# Designing a minibinder for a Bacillota minor capsid protein

The target is a minor capsid protein from Bacillota, possibly just one domain of it.

Target sequence: MNIAKDISTLLQSITNNICIDEMQDDGTDNCITVYHSGGNKPQYFFGGTKQIENPSIQVRVRHQNRKDALNWCYKVKNILDGKSNFTINNNNYILVTLSSDILNLGRDNQGRVHYSLNFNIQVTRNN

Starting binder: SRSFLEDFALAINEILQKFLESKDLTKKDIEKFLKEIRKEYKKMKKKVEGNKRALTILRRMARNFLKSIIRLVKSLRENSENQ

The two are predicted to dock like this:
Amino acid sequence: MNIAKDISTLLQSITNNICIDEMQDDGTDNCITVYHSGGNKPQYFFGGTKQIENPSIQVRVRHQNRKDALNWCYKVKNILDGKSNFTINNNNYILVTLSSDILNLGRDNQGRVHYSLNFNIQVTRNN
Amino acid sequence: SRSFLEDFALAINEILQKFLESKDLTKKDIEKFLKEIRKEYKKMKKKVEGNKRALTILRRMARNFLKSIIRLVKSLRENSENQ
Repeated sequence: MNIAKDISTLLQSITNNICIDEMQDDGTDNCITVYHSGGNKPQYFFGGTKQIENPSIQVRVRHQNRKDALNWCYKVKNILDGKSNFTINNNNYILVTLSSDILNLGRDNQGRVHYSLNFNIQVTRNN
Repeated sequence: SRSFLEDFALAINEILQKFLESKDLTKKDIEKFLKEIRKEYKKMKKKVEGNKRALTILRRMARNFLKSIIRLVKSLRENSENQ
């Protein structure tokens, strides 16, 4: 189960430059990176046949232009916040919610703007 | 800490999974199920009244749930016609 990769496929309409769990300093300037960021412990349904996992992800936007970076952040938010009842790679996504809104992280040493958004996810695996 | 919308989504998913596991579903069973779910969504809408973000998310959840039910009904109709 790779939650960050699954979620990243939903963001391809924004850009093709998407990284998982690692953002290269010398990589493409204008990119989105999706990180696994922990989460809450799983829940078992009574009967023991299904387990609901509660992972969290962070979406990091890096862009040379602040207006475009912020536009990308709103696109991420519009795609993910409240998205529910969908399946990717046999993972059944129950609900994705924004847990931390758009955060300005400033500029890096190359002058690129960074923003972050955090999401909580409820997911179970189909067998 | 999980929000009330997350708890609601889990409850709705549990109801959906029990419904999907049912055998010999009729059109009447599906209509009764949809009426029950609509009642729960109306209750939650009233509970989050005045919270614009929560209302937007709830509307999106309802739309996505309806799409799942339409897909299920279409699948059941196709199986009936092929048998």

Every structure and binding outcome we discuss is predicted, and none has been measured.

## The first and third helices

We begin with Ala9Met + Asn13Tyr, where the binder's first helix rests on the target's Leu95 and Ile94, respectively. Predicted affinity falls sharply. No reliable pose emerges, perhaps because the larger side chains crowd the target's strand.

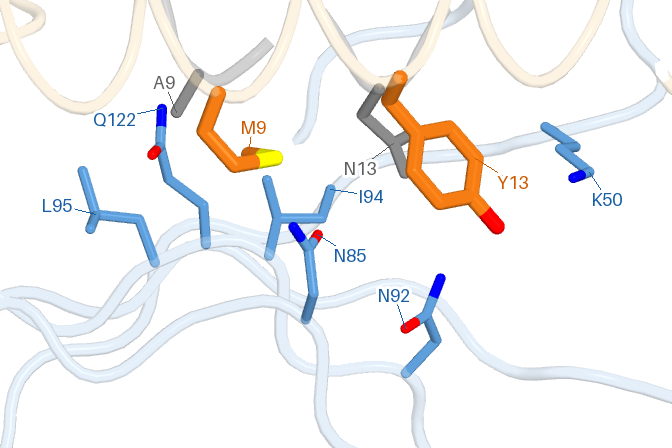
Ala9Met + Asn13Tyr, laid onto the earlier pose near the target's Ile94 and Leu95, with old side chains gray, new ones orange and target residues blue. In every panel, a dashed line is a polar contact in that particular model; the description keeps to bonds found in a majority of the models.

Next comes Glu6Gln + Arg53Trp + Phe65Leu. Glu6 hydrogen-bonds to the target's Thr97 and Gln122, Arg53 to its Leu98 backbone while salt-bridging Asp81, and Phe65 grazes its Asn85. The modelled complex appears less stable than the starting one. Its pose is uncertain, though losing the salt bridge is a plausible cause.

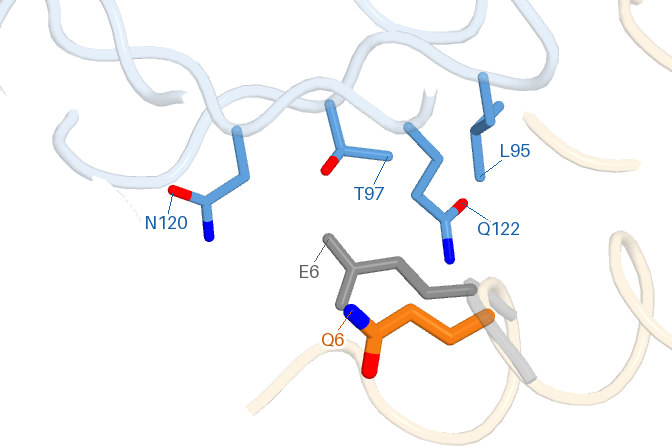
Glu6Gln, laid onto the earlier pose near the target's Thr97 and Gln122.

With Leu10Phe + Asn64Pro, we replace a leucine lying against the target's Ile52 and Gln122 and an asparagine bonded to its Ser84. This variant is expected to bind less strongly. There is no dependable pose, but proline may disrupt the third helix.

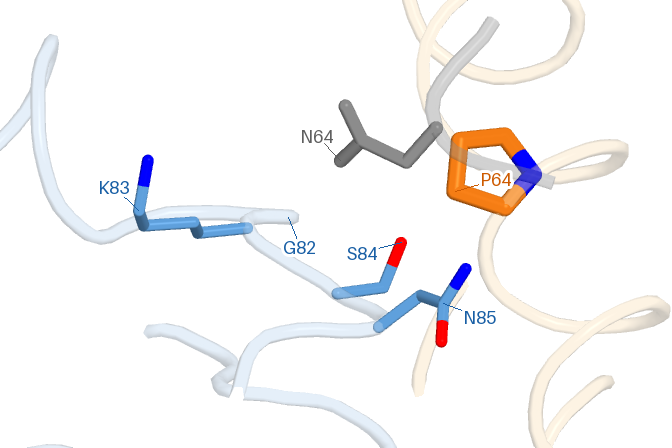
Asn64Pro beside the target's Lys83 and Ser84.

Now take Glu6Gln + Asn13His + Leu20Glu. Glu6 meets the target's Thr97 and Gln122, Asn13 meets its Ile94, and Leu20 has no steady partner. This binder is predicted to stick better than the start, and all three swaps carry forward. Gln6 gives up the hydrogen bonds but stays against Gln122, His13 stays on Ile94, and the binder's Leu16 gains the target's Asn85. The histidine ring may fit that strand better, though no swap is isolated.

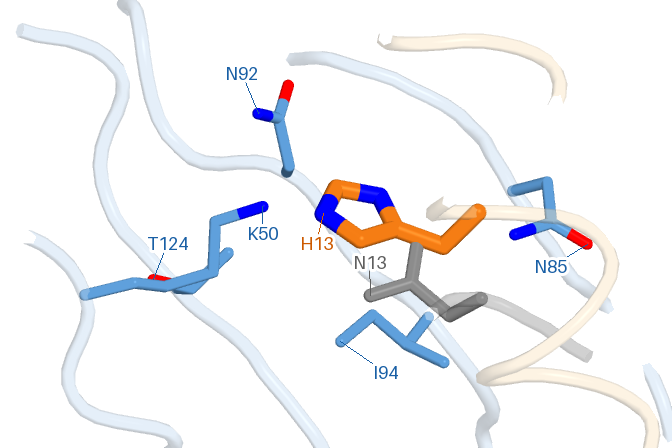
Asn13His near the target's Lys50, Asn92 and Ile94.

Glu14Asn + Phe65Ala changes two residues with no steady target contact. According to the prediction, the binder becomes worse at holding the target. Neither new residue makes contact, but the binder's Gln17 and Asn64 lose hydrogen bonds to the target's Lys50 and Ser84, suggesting an indirect effect.

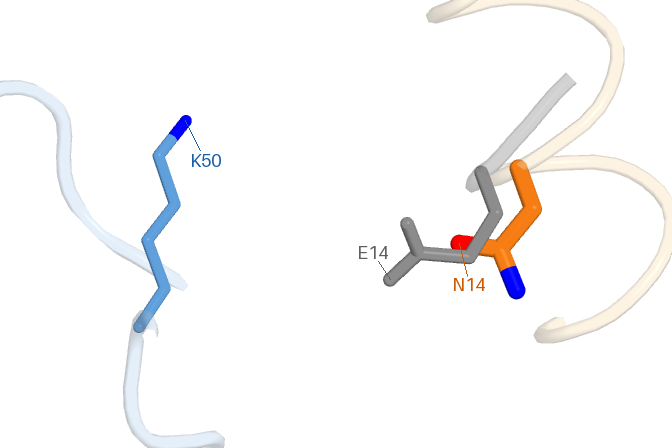
Glu14Asn with the target's Lys50.

## Around the target's Asp81–Ser84 loop

In Asn64Asp + Phe65Ala + Ser75Glu, only Asn64 starts with a steady contact, a hydrogen bond to the target's Ser84 backbone. Computed affinity improves, and we keep all three swaps. Asp64 retains that bond and also reaches the serine side chain, and its charge may suit the target's nearby Lys83. Ala65 and Glu75 stay clear, so aspartate is the likeliest contributor.

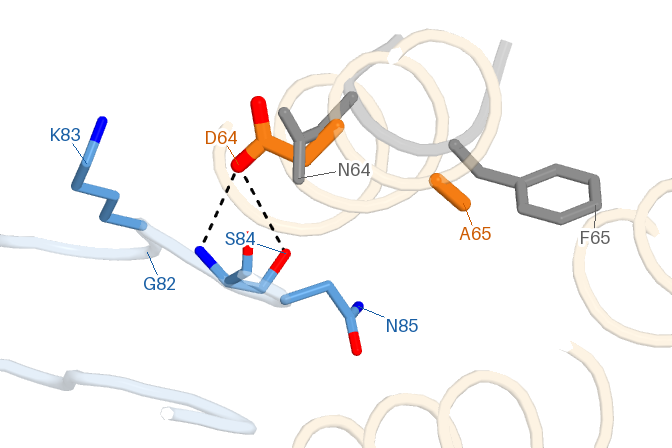
Asn64Asp + Phe65Ala near the target's Lys83, Ser84 and Asn85.

Consider Leu10Gln + Leu16Thr + Arg60Phe. Leu10 sits against the target's Phe45, Ile52 and Ile94, and Leu16 against its Asn85. Arg60 hydrogen-bonds to the backbone of the target's Asn78, Ile79 and Asp81. The predicted complex appears less stable than the best design so far. Thr16 bonds to Asn85, but Gln10 loses Ile94 and Phe60 merely leans on the target's Gly82. A phenyl ring cannot donate arginine's hydrogen bonds, which probably matters.

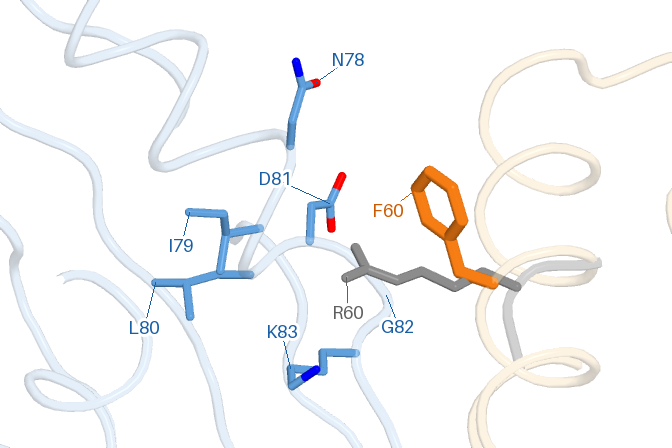
Arg60Phe beside the target's Asn78, Ile79, Asp81 and Gly82.

Arg53Asn + Asp64Leu alters the binder's links to the target's Asp81 and Leu98, and to its Ser84. Binding is expected to be much weaker. Asn53 has no steady contact, and Leu64 only rests against the target's Lys83. Removing polar anchors on both sides of the loop likely explains the drop.

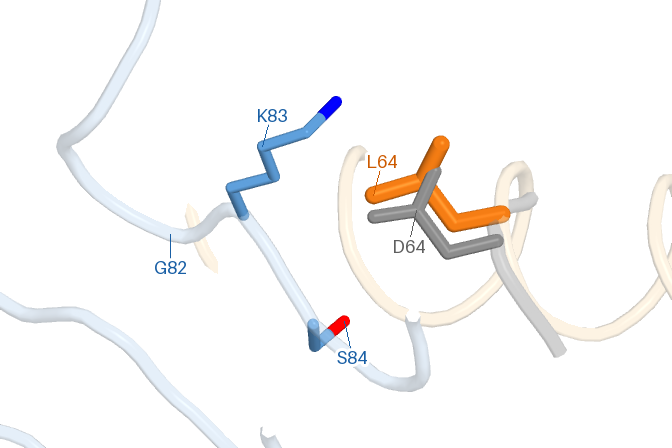
Asp64Leu near the target's Lys83 and Ser84.

Gln6Thr + Leu16Tyr + Asp64Tyr replaces the partners of the target's Gln122, Asn85 and Ser84. In the model, this binder sticks worse than the best design so far. Thr6 bonds to Gln122, but Tyr16 loses Asn85 and Tyr64 trades its hydrogen bonds for contact with the target's Lys83. The binder's Arg60 also loses part of its grip, perhaps disturbed by the neighboring ring.

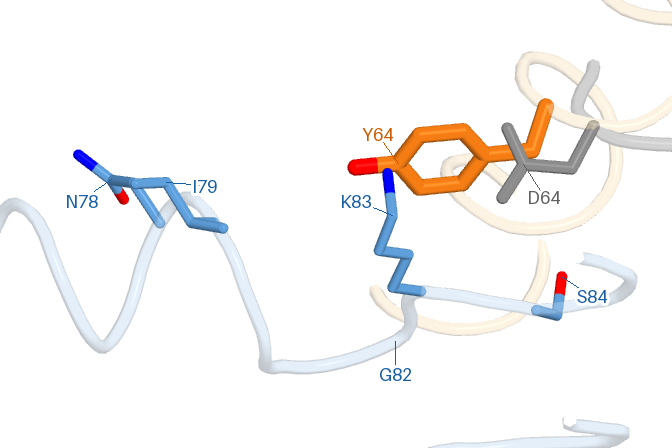
Asp64Tyr among the target's Gly82, Lys83 and Ser84.

## Around the target's Ile94 and Leu95

Turn to Arg2Lys + Leu5Phe + Ala9His. Arg2 grazes the target's Gln43 and Phe45, while Leu5 brushes its Leu95 and Ala9 lies against it. The prediction makes this binder far worse at holding the target. No trustworthy pose forms. As with methionine, a large residue at position 9 may not fit.

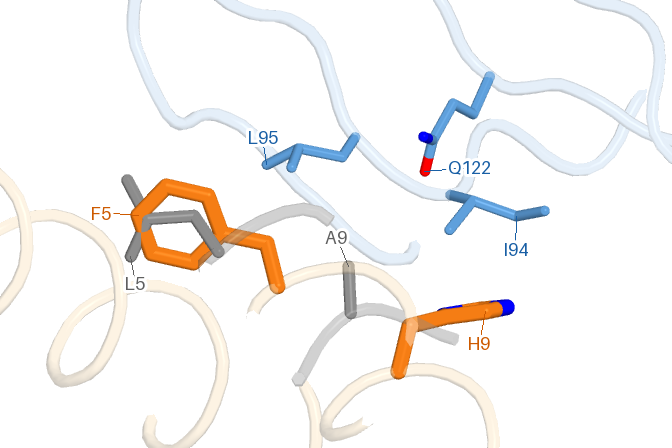
Ala9His + Leu5Phe near the target's Ile94 and Leu95.

Ala9Gly, by itself, removes the methyl group lying against the target's Leu95. Predicted affinity improves, and glycine carries forward. Gly9 only skims the target's Ile94, while the binder's His13 gains its Asn92. Glycine usually destabilizes a helix, but here it may let the helix settle closer.

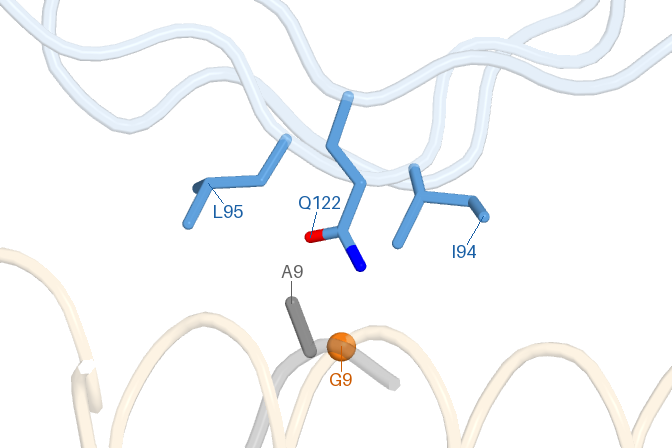
Ala9Gly facing the target's Ile94 and Leu95.

Now we try Arg2Leu + His13Asn + Ala65Phe. Arg2 touches the target's Gln43, His13 bonds to its Lys50 and lies against Asn92, Ile94 and Thr124, and Ala65 has no steady partner. The computed complex appears less stable. Leu2 moves to the target's Thr97, and Phe65 adds no contact. Asn13 keeps Lys50 and Ile94 but loses the others, suggesting that the ring's breadth helps.

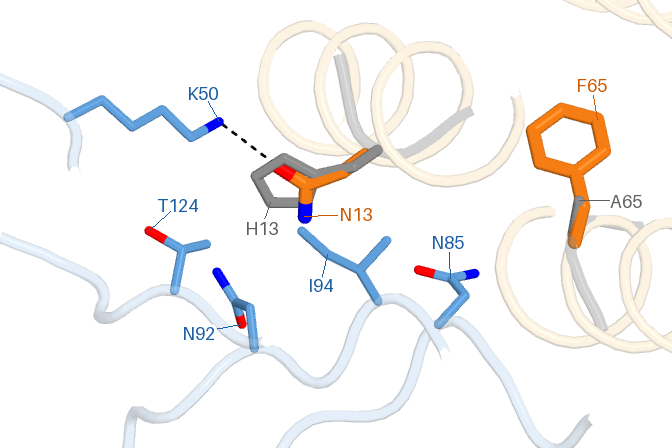
His13Asn + Ala65Phe with the target's Lys50, Asn85, Asn92 and Ile94.

## Across both contact helices

Arg2Gln + Arg60Trp replaces the arginines at the target's Gln43 and its Asn78–Lys83 stretch. We expect weaker binding from the model. Gln2 bonds to the target's Thr97, but Trp60 keeps only Gly82. Like phenylalanine, it seems unable to replace arginine's backbone bonds.

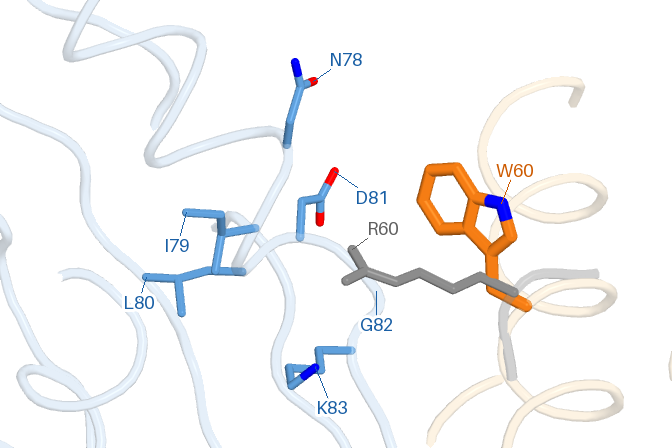
Arg60Trp beside the target's Asn78, Ile79, Asp81 and Gly82.

In Leu5Phe + Gln17Leu + Asp64Met, the old residues respectively brush the target's Leu95, bond to its Lys50 and bond to its Ser84. This binder is predicted to stick far worse than the best design so far. Phe5 and Leu17 make only glancing contacts, and Met64 lies against the target's Lys83 and Ser84. Nonpolar contact apparently cannot repay the lost hydrogen bonds.

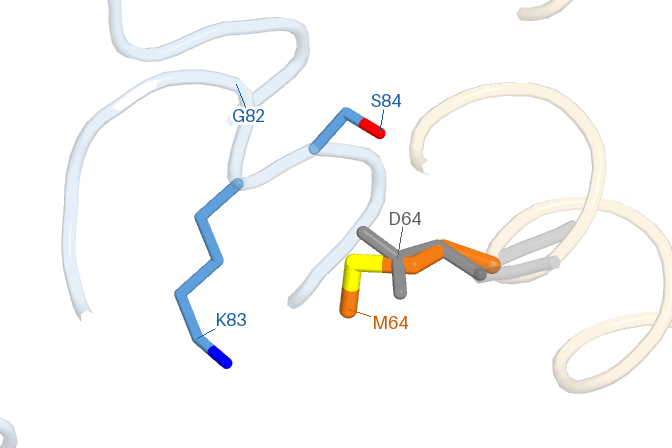
Asp64Met near the target's Lys83 and Ser84.

Leu5Asn changes just one residue, which brushes the target's Leu95. According to the prediction, the binder holds the target less well. Asn5 brushes the same residue, so contacts do not explain this. Asparagine's weaker helix preference might.

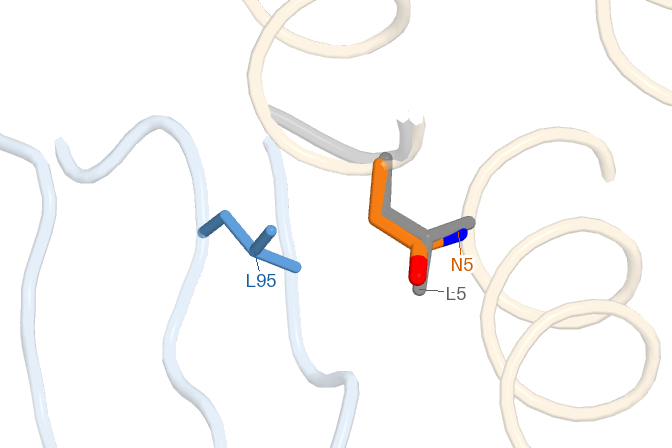
Leu5Asn next to the target's Leu95.

## Around the target's Ser84 and Asn85

Glu14Asn + Ser68Ala involves a glutamate with no steady partner and a serine grazing the target's Asn85. Modelled affinity improves, and both swaps stay. Contacts are unchanged, leaving the cause unclear, though alanine may steady the third helix. Notice that Glu14Asn and Phe65Ala fared worse as a pair, yet each is now retained in different company.

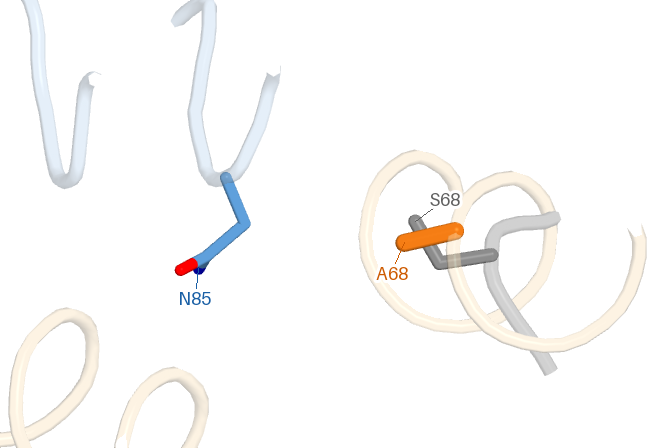
Ser68Ala beside the target's Asn85.

Of the residues in Ile12Gln + Thr26Ser + Leu66Lys, only Ile12 steadily touches the target, at Asn85. The predicted complex appears less stable. Gln12 gains a hydrogen bond to Asn85, while the other two remain out of contact. That bond may be worth less than isoleucine's packing, or Lys66 may unsettle the binder's fold.

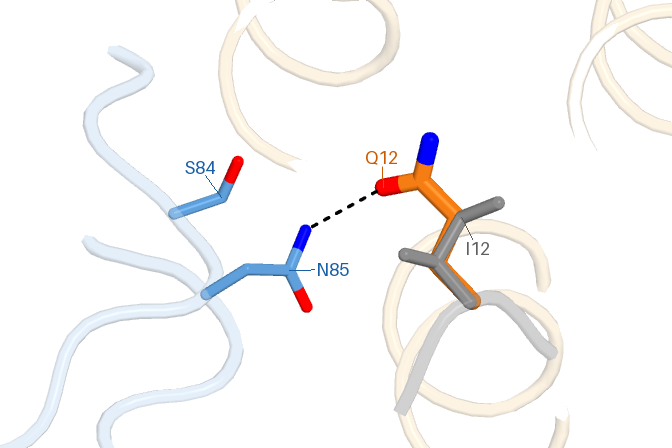
Ile12Gln near the target's Ser84 and Asn85.

Arg60Met + Asp64Ser replaces residues bonded to the target's backbone, at Asn78, Ile79 and Asp81 and at Ser84. Binding is computed to be much weaker. The pose shifts, both new residues only skim the target, and the binder's Ile12 and Leu16 leave its Asn85. Those backbone bonds probably position the whole binder.

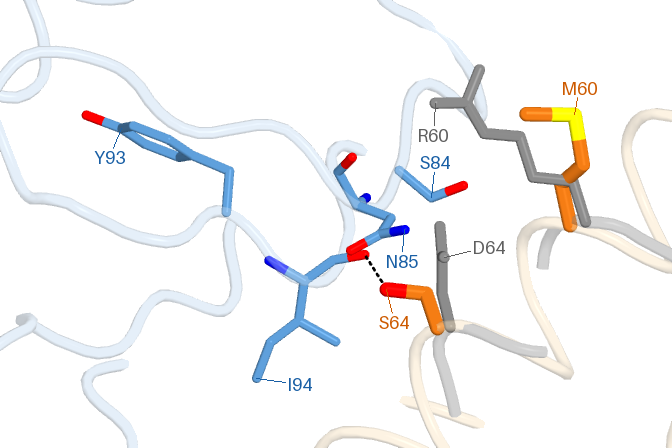
Arg60Met + Asp64Ser near the target's Ser84 and Asn85, with the old binder laid onto the new pose.

Arg2Lys + Asp64Thr changes the partners of the target's Gln43 and Ser84. This binder is expected to stick worse than the best design so far. Lys2 grazes the target's Leu98 and Ser99, Thr64 loses the Ser84 bond, and the binder's Ile12 leaves the target's Asn85. Like serine, threonine may be too short here.

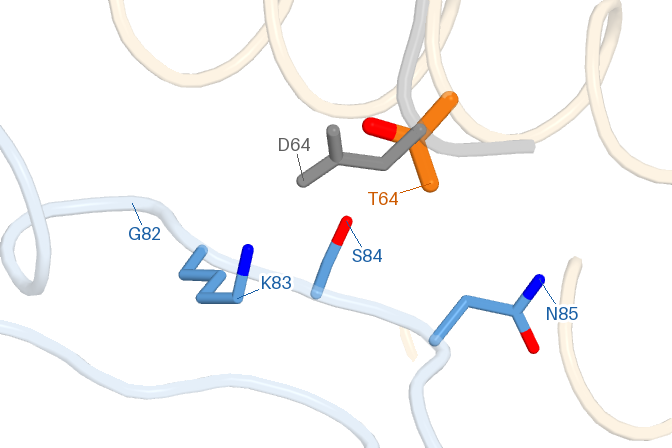
Asp64Thr near the target's Ser84 and Asn85.

## What this target wants

The best design overall carries Glu6Gln + Ala9Gly + Asn13His + Glu14Asn + Leu20Glu + Asn64Asp + Phe65Ala + Ser68Ala + Ser75Glu. It is predicted to bind far better than the start, with a confidently modelled interface.

Final binder: SRSFLQDFGLAIHNILQKFEESKDLTKKDIEKFLKEIRKEYKKMKKKVEGNKRALTILRRMARDALKAIIRLVKELRENSENQ

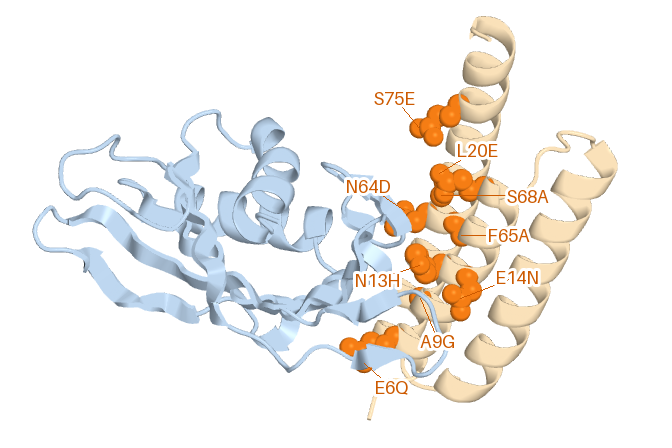
The final complex, with the target pale blue, the binder pale orange and side chains that differ from the start as orange spheres.

On the binder's third helix, the predictions favor polar anchors: Arg53 for the target's Asp81, Arg60 for the backbone at its Asn78, Ile79 and Asp81, and Asp64 for its Ser84. Between them, the binder's Ile57 and Met61 supply nonpolar packing.

On the first helix, they favor glycine at position 9, and His13 and Gln17 to hydrogen-bond with the target's Lys50, with the histidine also covering its Asn92 and Ile94. The binder's Leu10 covers the target's Ile52, and Ile12 and Leu16 flank its Asn85. Arg2 stays at the target's Gln43, and leucine beats asparagine at position 5.

The predictions disfavor bulk at position 9, aromatic or nonpolar replacements for the polar anchors, and proline or short hydroxyl side chains at position 64. Most of these lessons come from combined swaps, so they are less certain than those from the lone swaps at positions 5 and 9.